# Side-chain replacements in a nanobody against UPF0102 protein HP555_13930

The target is the bacterial UPF0102 protein HP555_13930.

Target sequence: MKRVLTTVDIGRQGEQLAITFLKRQGYRIVARNYRKSFGEVDIIAQQKNTLVFVEVKTRQSTRFGTPFEAVDCRKQRQLSRIAQDYLQSHDSADVSARFDVIAVRLDRDGGLVGIDHLQNAFECIE

Starting nanobody, numbered sequentially along the chain: EVQLLESGGGEVQPGGSLRLSCAASGFTFSDALMSWYRQAPGKQREWVSYILPDGSTNYAESVKGRFTISRDNAKNTLYLQMSSLRAEDTAVYYCAKFEIWDTSGGFGYGQYVWGQGTLVTVKP

The two are predicted to dock like this:
């Protein structure tokens, strides 16, 4: 009987793959699973003078061509607040912020089917 | 040009062991996500294992504890050590490189580049 991966196991795998993808493209990983009382962000990375706040979406799917999900408004507000807090706390006066989404698709057995990187997925919400 | 050449397949008795190799060229091997897939006659190709540039590994449940993926970056070679082999492991085994293409706007699309395959037969 095949063991079904848990949501936590899939999430960890997706984040690991997303980090590998970002490093391959020249990003520096600043933090993983950065949490505050008002929200959390999966990855904080840096590309030159830009801090990139990354939401990782991981799905197991046998369906080809699954639509790319947008970040909902509540999550957009959380990420925006986290970015403001991070920039203030780290005295980053000349650092710009960007919000990205990485979608990781796994097959039923955990194999990587696809990975998509949407840069500038939304604008910062005040 | 990316080239992947598998070797090490053959016939083996149940419970036996084999080591597959995949010689790679045409890309920076140490930066690549490398995978093994397999395809039994009449079945869809299925994922077996992958190894990341940092050495982290993952396995399909059906092979966990029996197969070990590894890489030798100095030799540009991917390995699959198979042990406790079973009849259901009979398949053509493929070395694969996950390749990501950047498009305008920063979208990346990924797909695999495949080797020719090597046949593993586990006798009943």
């Amino acid at each position: 009987m095949k063991r079904v991966l848990t949501t936590v196991d899939i999430g960890r795998q997706g984040e690991q793959l997303a980090i590998t993808f970002l490093k391959r493209q020249g990003y520096r990983i600043v933090a993983r699973n950065y949490r505050k009382s008002f929200g959390e962000v999966d990855i904080i990375a840096q590309q030159k003078n830009t801090l990139v706040f990354v939401e990782v979406k991981t799905r197991q799917s046998t369906r080809f061509g699954t639509p790319f999900e947008a970040v909902d408004c509540r999550k957009q507000r959380q990420l925006s607040r986290i970015a403001q807090d991070y920039l203030q706390s780290h005295d980053s006066a000349d650092v710009s912020a960007r919000f990205d989404v990485i979608a990781v698709r796994l097959d039923r057995d955990g194999g990587l089917v696809g990975i998509d990187h949407l840069q500038n997925a939304f604008e910062c919400i005040e | 040009e990316v080239q992947l050449l598998e070797s090490g397949g053959g016939e083996v008795q149940p419970g036996g062991s084999l080591r597959l190799s995949c010689a790679a060229s045409g890309f920076t091997f140490s930066d690549a996500l490398m995978s093994w897939y397999r395809q039994a006659p009449g079945k869809q190709r299925e994922w077996v294992s992958y190894i990341l540039p940092d050495g982290s590994t993952n396995y399909a449940e059906s092979v966990k504890g029996r197969f070990t993926i590894s890489r030798d970056n100095a030799k540009n070679t991917l390995y699959l050590q198979m042990s406790s082999l079973r009849a259901e492991d009979t398949a053509v085994y493929y070395c694969a490189k996950f390749e990501i293409w950047d498009t305008s706007g920063g979208f990346g699309y990924g797909q695999y580049v495949w080797g020719q395959g090597t046949l593993v037969t586990v006798k009943p």

All structures and outcomes here are computed predictions, untested by experiment.

## D31Y + G105L

What do larger side chains in the binder's CDR1 and CDR3 loops do?

Prediction: D31Y + G105L is inferior by the score to the baseline, the best design so far. Binder Asp31 and Gly105 only graze target Arg24 and Gln119, respectively. The variant cannot be placed reliably on the target, and those light contacts do not explain why.

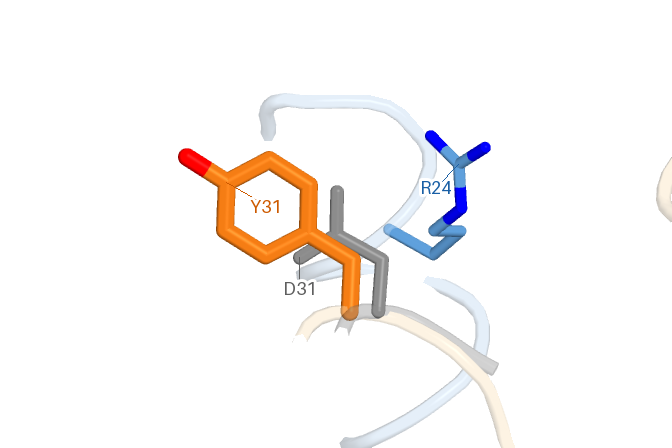
D31Y beside target Arg24, with the old side chain gray, the new one orange and the target blue. Each close-up shows one of several predicted models, with close polar atoms joined by dashes; the discussion ignores those that don't recur across predictions.

## Y50W + G110R

How does tryptophan in CDR2 fare with arginine in CDR3?

Prediction: Y50W + G110R is computed to be unfavorable. Binder Tyr50 hydrogen-bonds to target Gln13 and rests against helix residues Gln13 and Leu17, while binder Gly110 skims target Val113 and Ile115. The variant's pose is uncertain; either larger side chain might crowd its site.

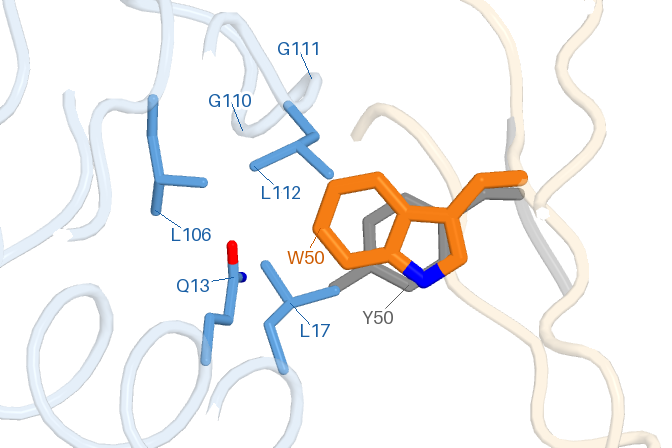
Y50W with target Gln13, Leu17 and Leu112.

## F98L + G108T

What follows from placing leucine and threonine in CDR3?

Prediction: By the model, F98L + G108T is less likely to bind. Binder Phe98 lies against target Leu112, and binder Gly108 brushes the target strand from Ile115 to His117. No dependable pose emerges. Losing the aromatic ring may cost packing, but neither replacement is isolated.

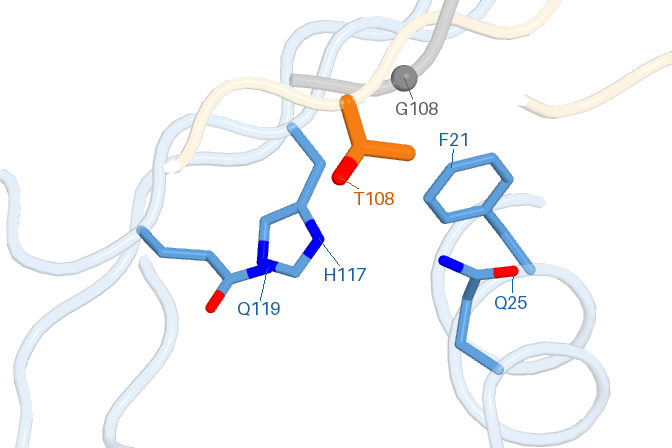
G108T near target Phe21, Gln25, His117 and Gln119.

## Y50T + G106Q

What if a CDR2 residue shrinks while a CDR3 residue grows?

Prediction: Y50T + G106Q is far inferior by the score, and its placement is unresolved. Threonine probably cannot match binder Tyr50's reach to target Gln13 and Leu17. Replacing binder Gly106, which lightly touches target His117 and Gln119, may also restrict the loop.

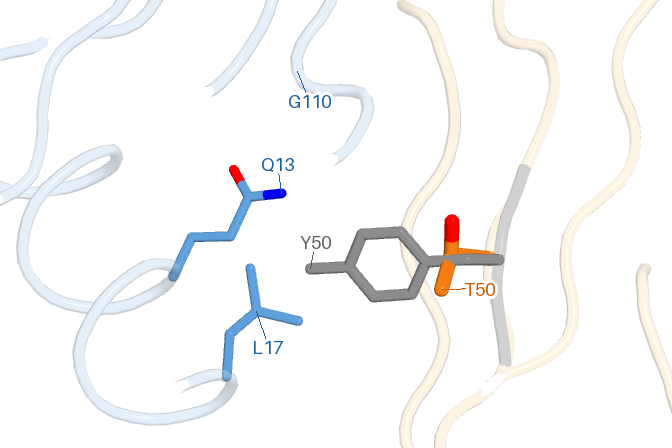
Y50T overlaid on the baseline pose, with target Gln13, Leu17 and Gly110.

## D31W + Y50L

How do more hydrophobic residues suit CDR1 and CDR2?

Prediction: D31W + Y50L is computed to be strongly unfavorable, with no reliable pose. Leucine lacks the hydroxyl that binder Tyr50 offers target Gln13, and tryptophan removes a negative charge near target Arg24. Either loss could contribute.

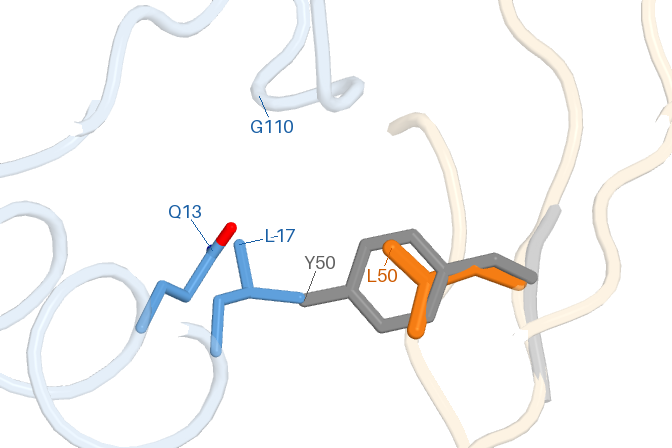
Y50L with target Gln13, Leu17 and Gly110.

## Y112W

What does a larger aromatic ring do late in CDR3?

Prediction: Y112W makes this baseline much less likely to bind, by the model. Binder Tyr112 hydrogen-bonds to the backbone of target Leu112. Tryptophan may fit poorly in this version of the binder, although the variant's pose is too uncertain to show a cause.

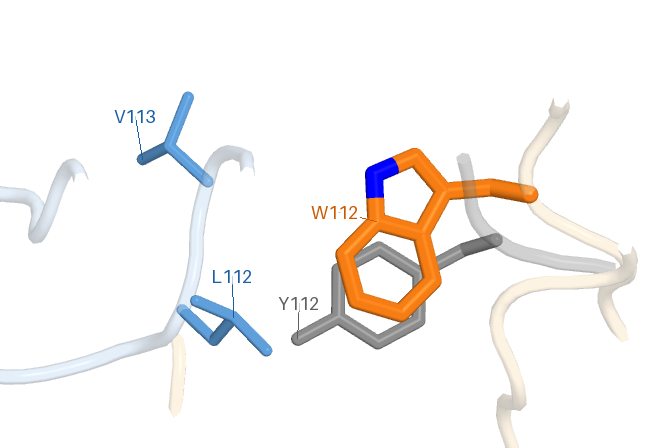
Y112W overlaid on the baseline pose, with target Leu112 and Val113.

## D31W + P53T

What happens when tryptophan enters CDR1 and threonine enters CDR2?

Prediction: By the score, D31W + P53T is far inferior. In the baseline, binder Pro53 sits against target Thr20, and binder Asp31 just reaches target Arg24. The variant has no clear placement, perhaps because CDR2 loses proline's rigidity or because tryptophan is too bulky.

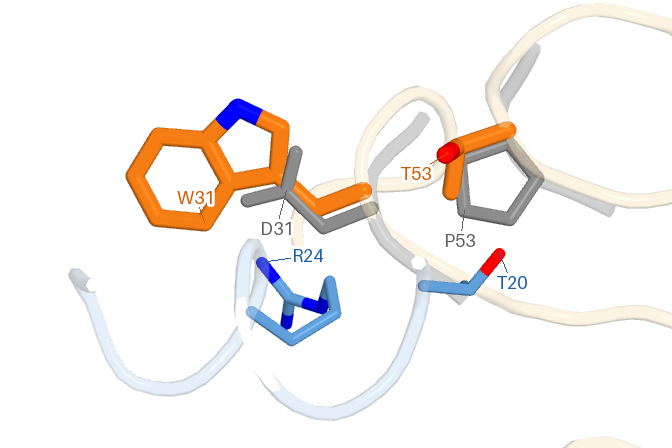
D31W + P53T with target Thr20 and Arg24.

## I100G + F107Y

How does CDR3 respond to removing one side chain and adding a hydroxyl to another?

Prediction: I100G + F107Y is computed to be highly unfavorable. Binder Ile100 contacts target Phe21, and binder Phe107 contacts target His117 and Leu118. Glycine plausibly sacrifices hydrophobic packing and loosens the loop, but the new contacts cannot be established or the two effects separated.

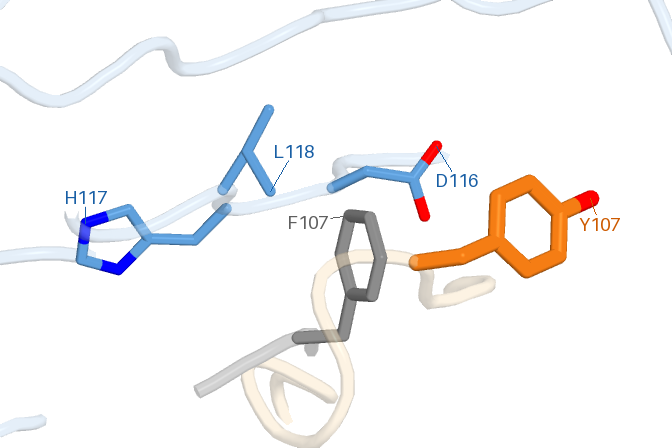
F107Y overlaid on the baseline pose, with target Asp116, His117 and Leu118.

## L33I

Does moving a side-chain branch in CDR1 matter?

Prediction: L33I is more likely to bind, by the model, and becomes the baseline. Binder Leu33 only grazes target Leu17 and Leu112, whereas Ile33 packs against target Thr20 and Leu112.

Elsewhere, binder Tyr37 gains a hydrogen bond to the backbone of target Leu112, binder Gly106 forms a backbone hydrogen bond with target Gln119, and binder Phe107 meets target Asp116. Branching closer to the backbone appears to help the wider interface settle.

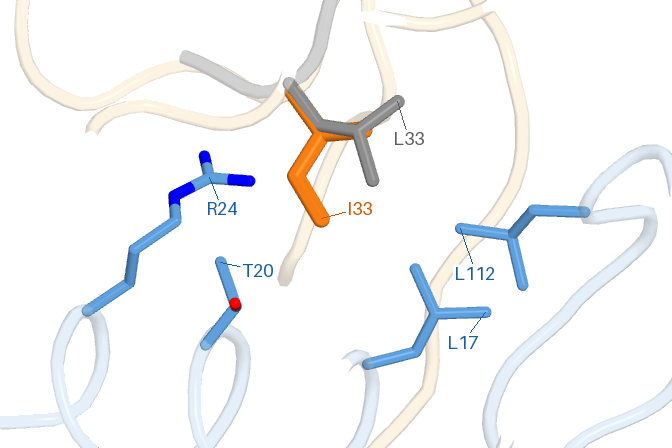
L33I among target Leu17, Thr20, Arg24 and Leu112.

## Y50T + Y112R

What comes of exchanging tyrosines in CDR2 and CDR3 for threonine and arginine?

Prediction: Y50T + Y112R is much inferior by the score, with no trustworthy pose. Both binder tyrosines combine packing with hydrogen bonding, Tyr50 around target Gln13 and Tyr112 at target Leu112. A short threonine and a flexible, charged arginine may be unable to reproduce that combination.

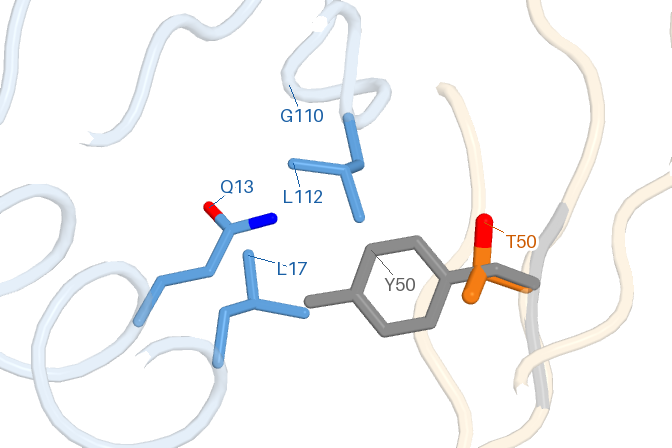
Y50T overlaid on the baseline pose, with target Gln13, Leu17, Gly110 and Leu112.

## I33L + I100G

What if CDR1 regains its leucine while CDR3 takes a glycine?

Prediction: The model finds I33L + I100G far less likely to bind, and cannot place it with confidence. The variant gives up binder Ile33, which contacts target Thr20 and Leu112, and binder Ile100, which now contacts target Phe21, Arg24 and Gln25. Both variants with I100G fare badly, suggesting that this helix packing matters, though neither isolates it.

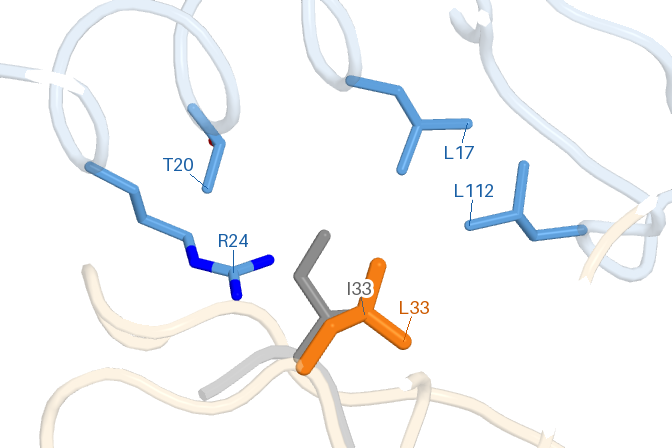
I33L among target Leu17, Thr20, Arg24 and Leu112.

## G108T + Y109H

How do neighboring threonine and histidine residues suit CDR3?

Prediction: G108T + Y109H is computed to be favorable, and both replacements are carried forward. Binder Thr108 keeps the backbone hydrogen bond that Gly108 makes with target His117 in the baseline. It also packs against target Phe21 and Gln25 and hydrogen-bonds to Gln25, roles suited to its methyl and hydroxyl groups. Binder His109, like the tyrosine before it, makes only glancing contact.

Binder Phe98 and Phe107 gain packing with target Phe21 and Leu118, respectively, while binder Tyr112 loses its packing with target Leu112. The contacts point toward threonine, but credit belongs to the pair, especially as G108T was unfavorable alongside F98L.

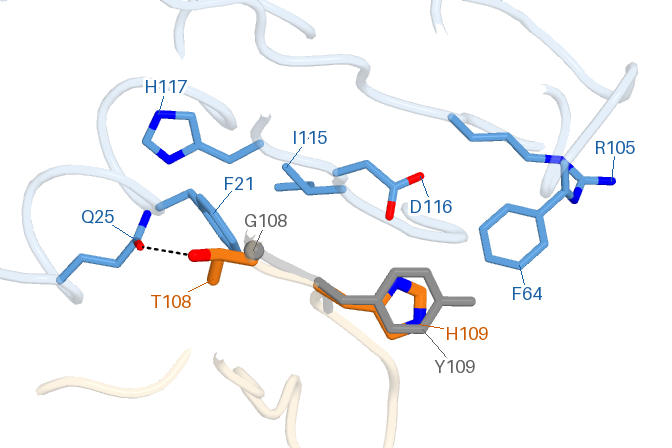
G108T + Y109H with target Phe21, Gln25, Ile115, Asp116 and His117.

## F98Y

What does an added hydroxyl do early in CDR3?

Prediction: F98Y is inferior by the score, so phenylalanine stays. Both rings contact target Phe21, Leu112, Gly114 and Ile115, and tyrosine adds a hydrogen bond to the Ile115 backbone. However, binder Ile33 loses its packing against target Leu112. That loss, or the cost of stripping water from the hydroxyl, may outweigh the new bond.

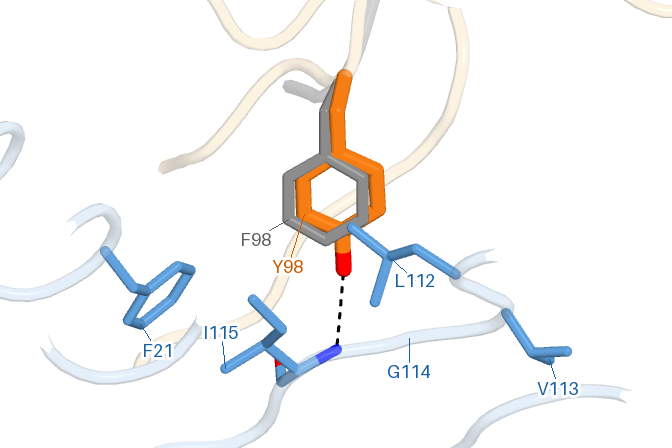
F98Y with target Phe21, Leu112, Gly114 and Ile115.

## F107Y + Y112W

How do two aromatic exchanges in CDR3 behave together?

Prediction: F107Y + Y112W is superior by the score and becomes the baseline. Binder Tyr107 retains phenylalanine's packing against target Phe68 and Asp116, loses that against His117 and Leu118, and hydrogen-bonds to Asp116, a natural partner for a hydroxyl. Binder Trp112 preserves the hydrogen bond to target Leu112's backbone, and its broader ring restores packing there.

Binder Ile33 loses its packing with target Leu112, but a possible repulsion between binder Glu46 and target Asp109 also disappears. Y112W alone was strongly unfavorable in the starting design, so its effect seems to depend on F107Y, the intervening replacements, or both.

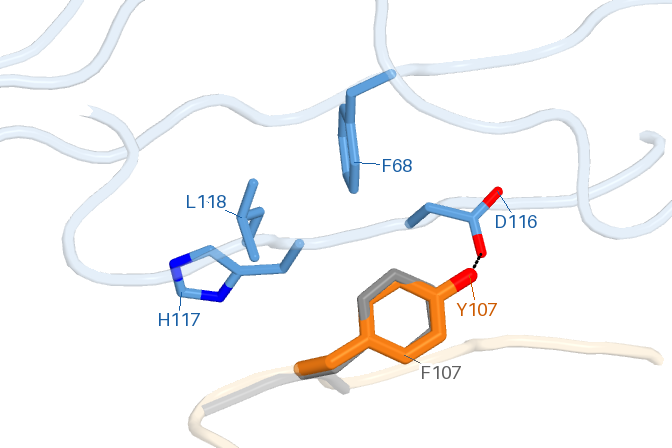
F107Y with target Phe68, Asp116, His117 and Leu118.

## A32W

What does a large ring do in place of a CDR1 alanine?

Prediction: A32W is about level by the score, and the baseline stands. Binder Ala32 has no consistent target contact, whereas Trp32 leans on target Arg24. That arginine also gains packing and a salt bridge with binder Asp31 and is no longer near the like charge of binder Lys97. These apparent gains leave the neutral outcome unexplained.

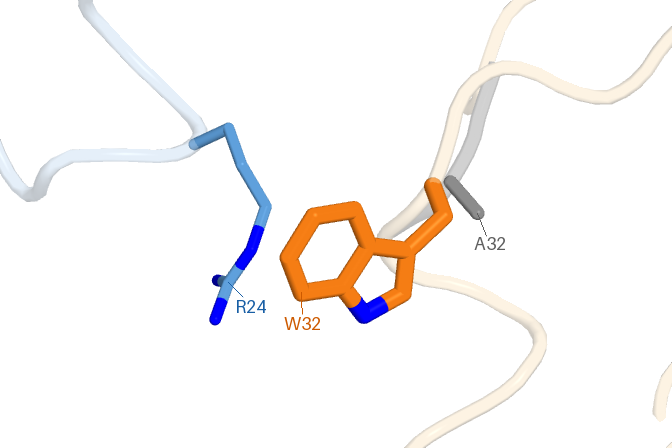
A32W beside target Arg24.

## L33I + F107Y + G108T + Y109H + Y112W

The overall best design carries these replacements and is, by the model, far more likely to bind than the starting nanobody.

Final sequence: EVQLLESGGGEVQPGGSLRLSCAASGFTFSDAIMSWYRQAPGKQREWVSYILPDGSTNYAESVKGRFTISRDNAKNTLYLQMSSLRAEDTAVYYCAKFEIWDTSGGYTHGQWVWGQGTLVTVKP

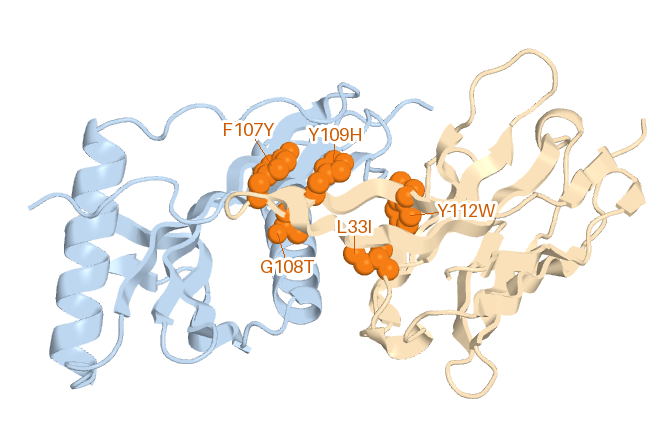
The final complex, with the target pale blue, the binder pale orange and side chains that differ from the start as orange spheres.

## What this target wants from a binder

Along the target helix, the predictions favor isoleucine at binder position 33 against Thr20 and a hydrophobic side chain at binder position 100 against Phe21. They also support keeping binder Tyr50, whose hydroxyl and ring meet target Gln13 and Leu17, and binder Pro53.

Along the target strand and adjoining loop, they favor aromatic packing with hydrogen bonds: binder Phe98 without a hydroxyl, Thr108 paired with His109, and, in that setting, Tyr107 paired with Trp112. In the final model, binder Tyr107 and His109 both hydrogen-bond to target Asp116, while binder Gly106, Thr108 and Gly110 pair backbone to backbone with target Gln119, His117 and Ile115.

The predictions argue against tyrosine at binder position 98 and against Y112W alone in the starting design. Replacing binder Tyr50 or reducing Ile100 to glycine also looks risky, although that evidence comes only from paired replacements.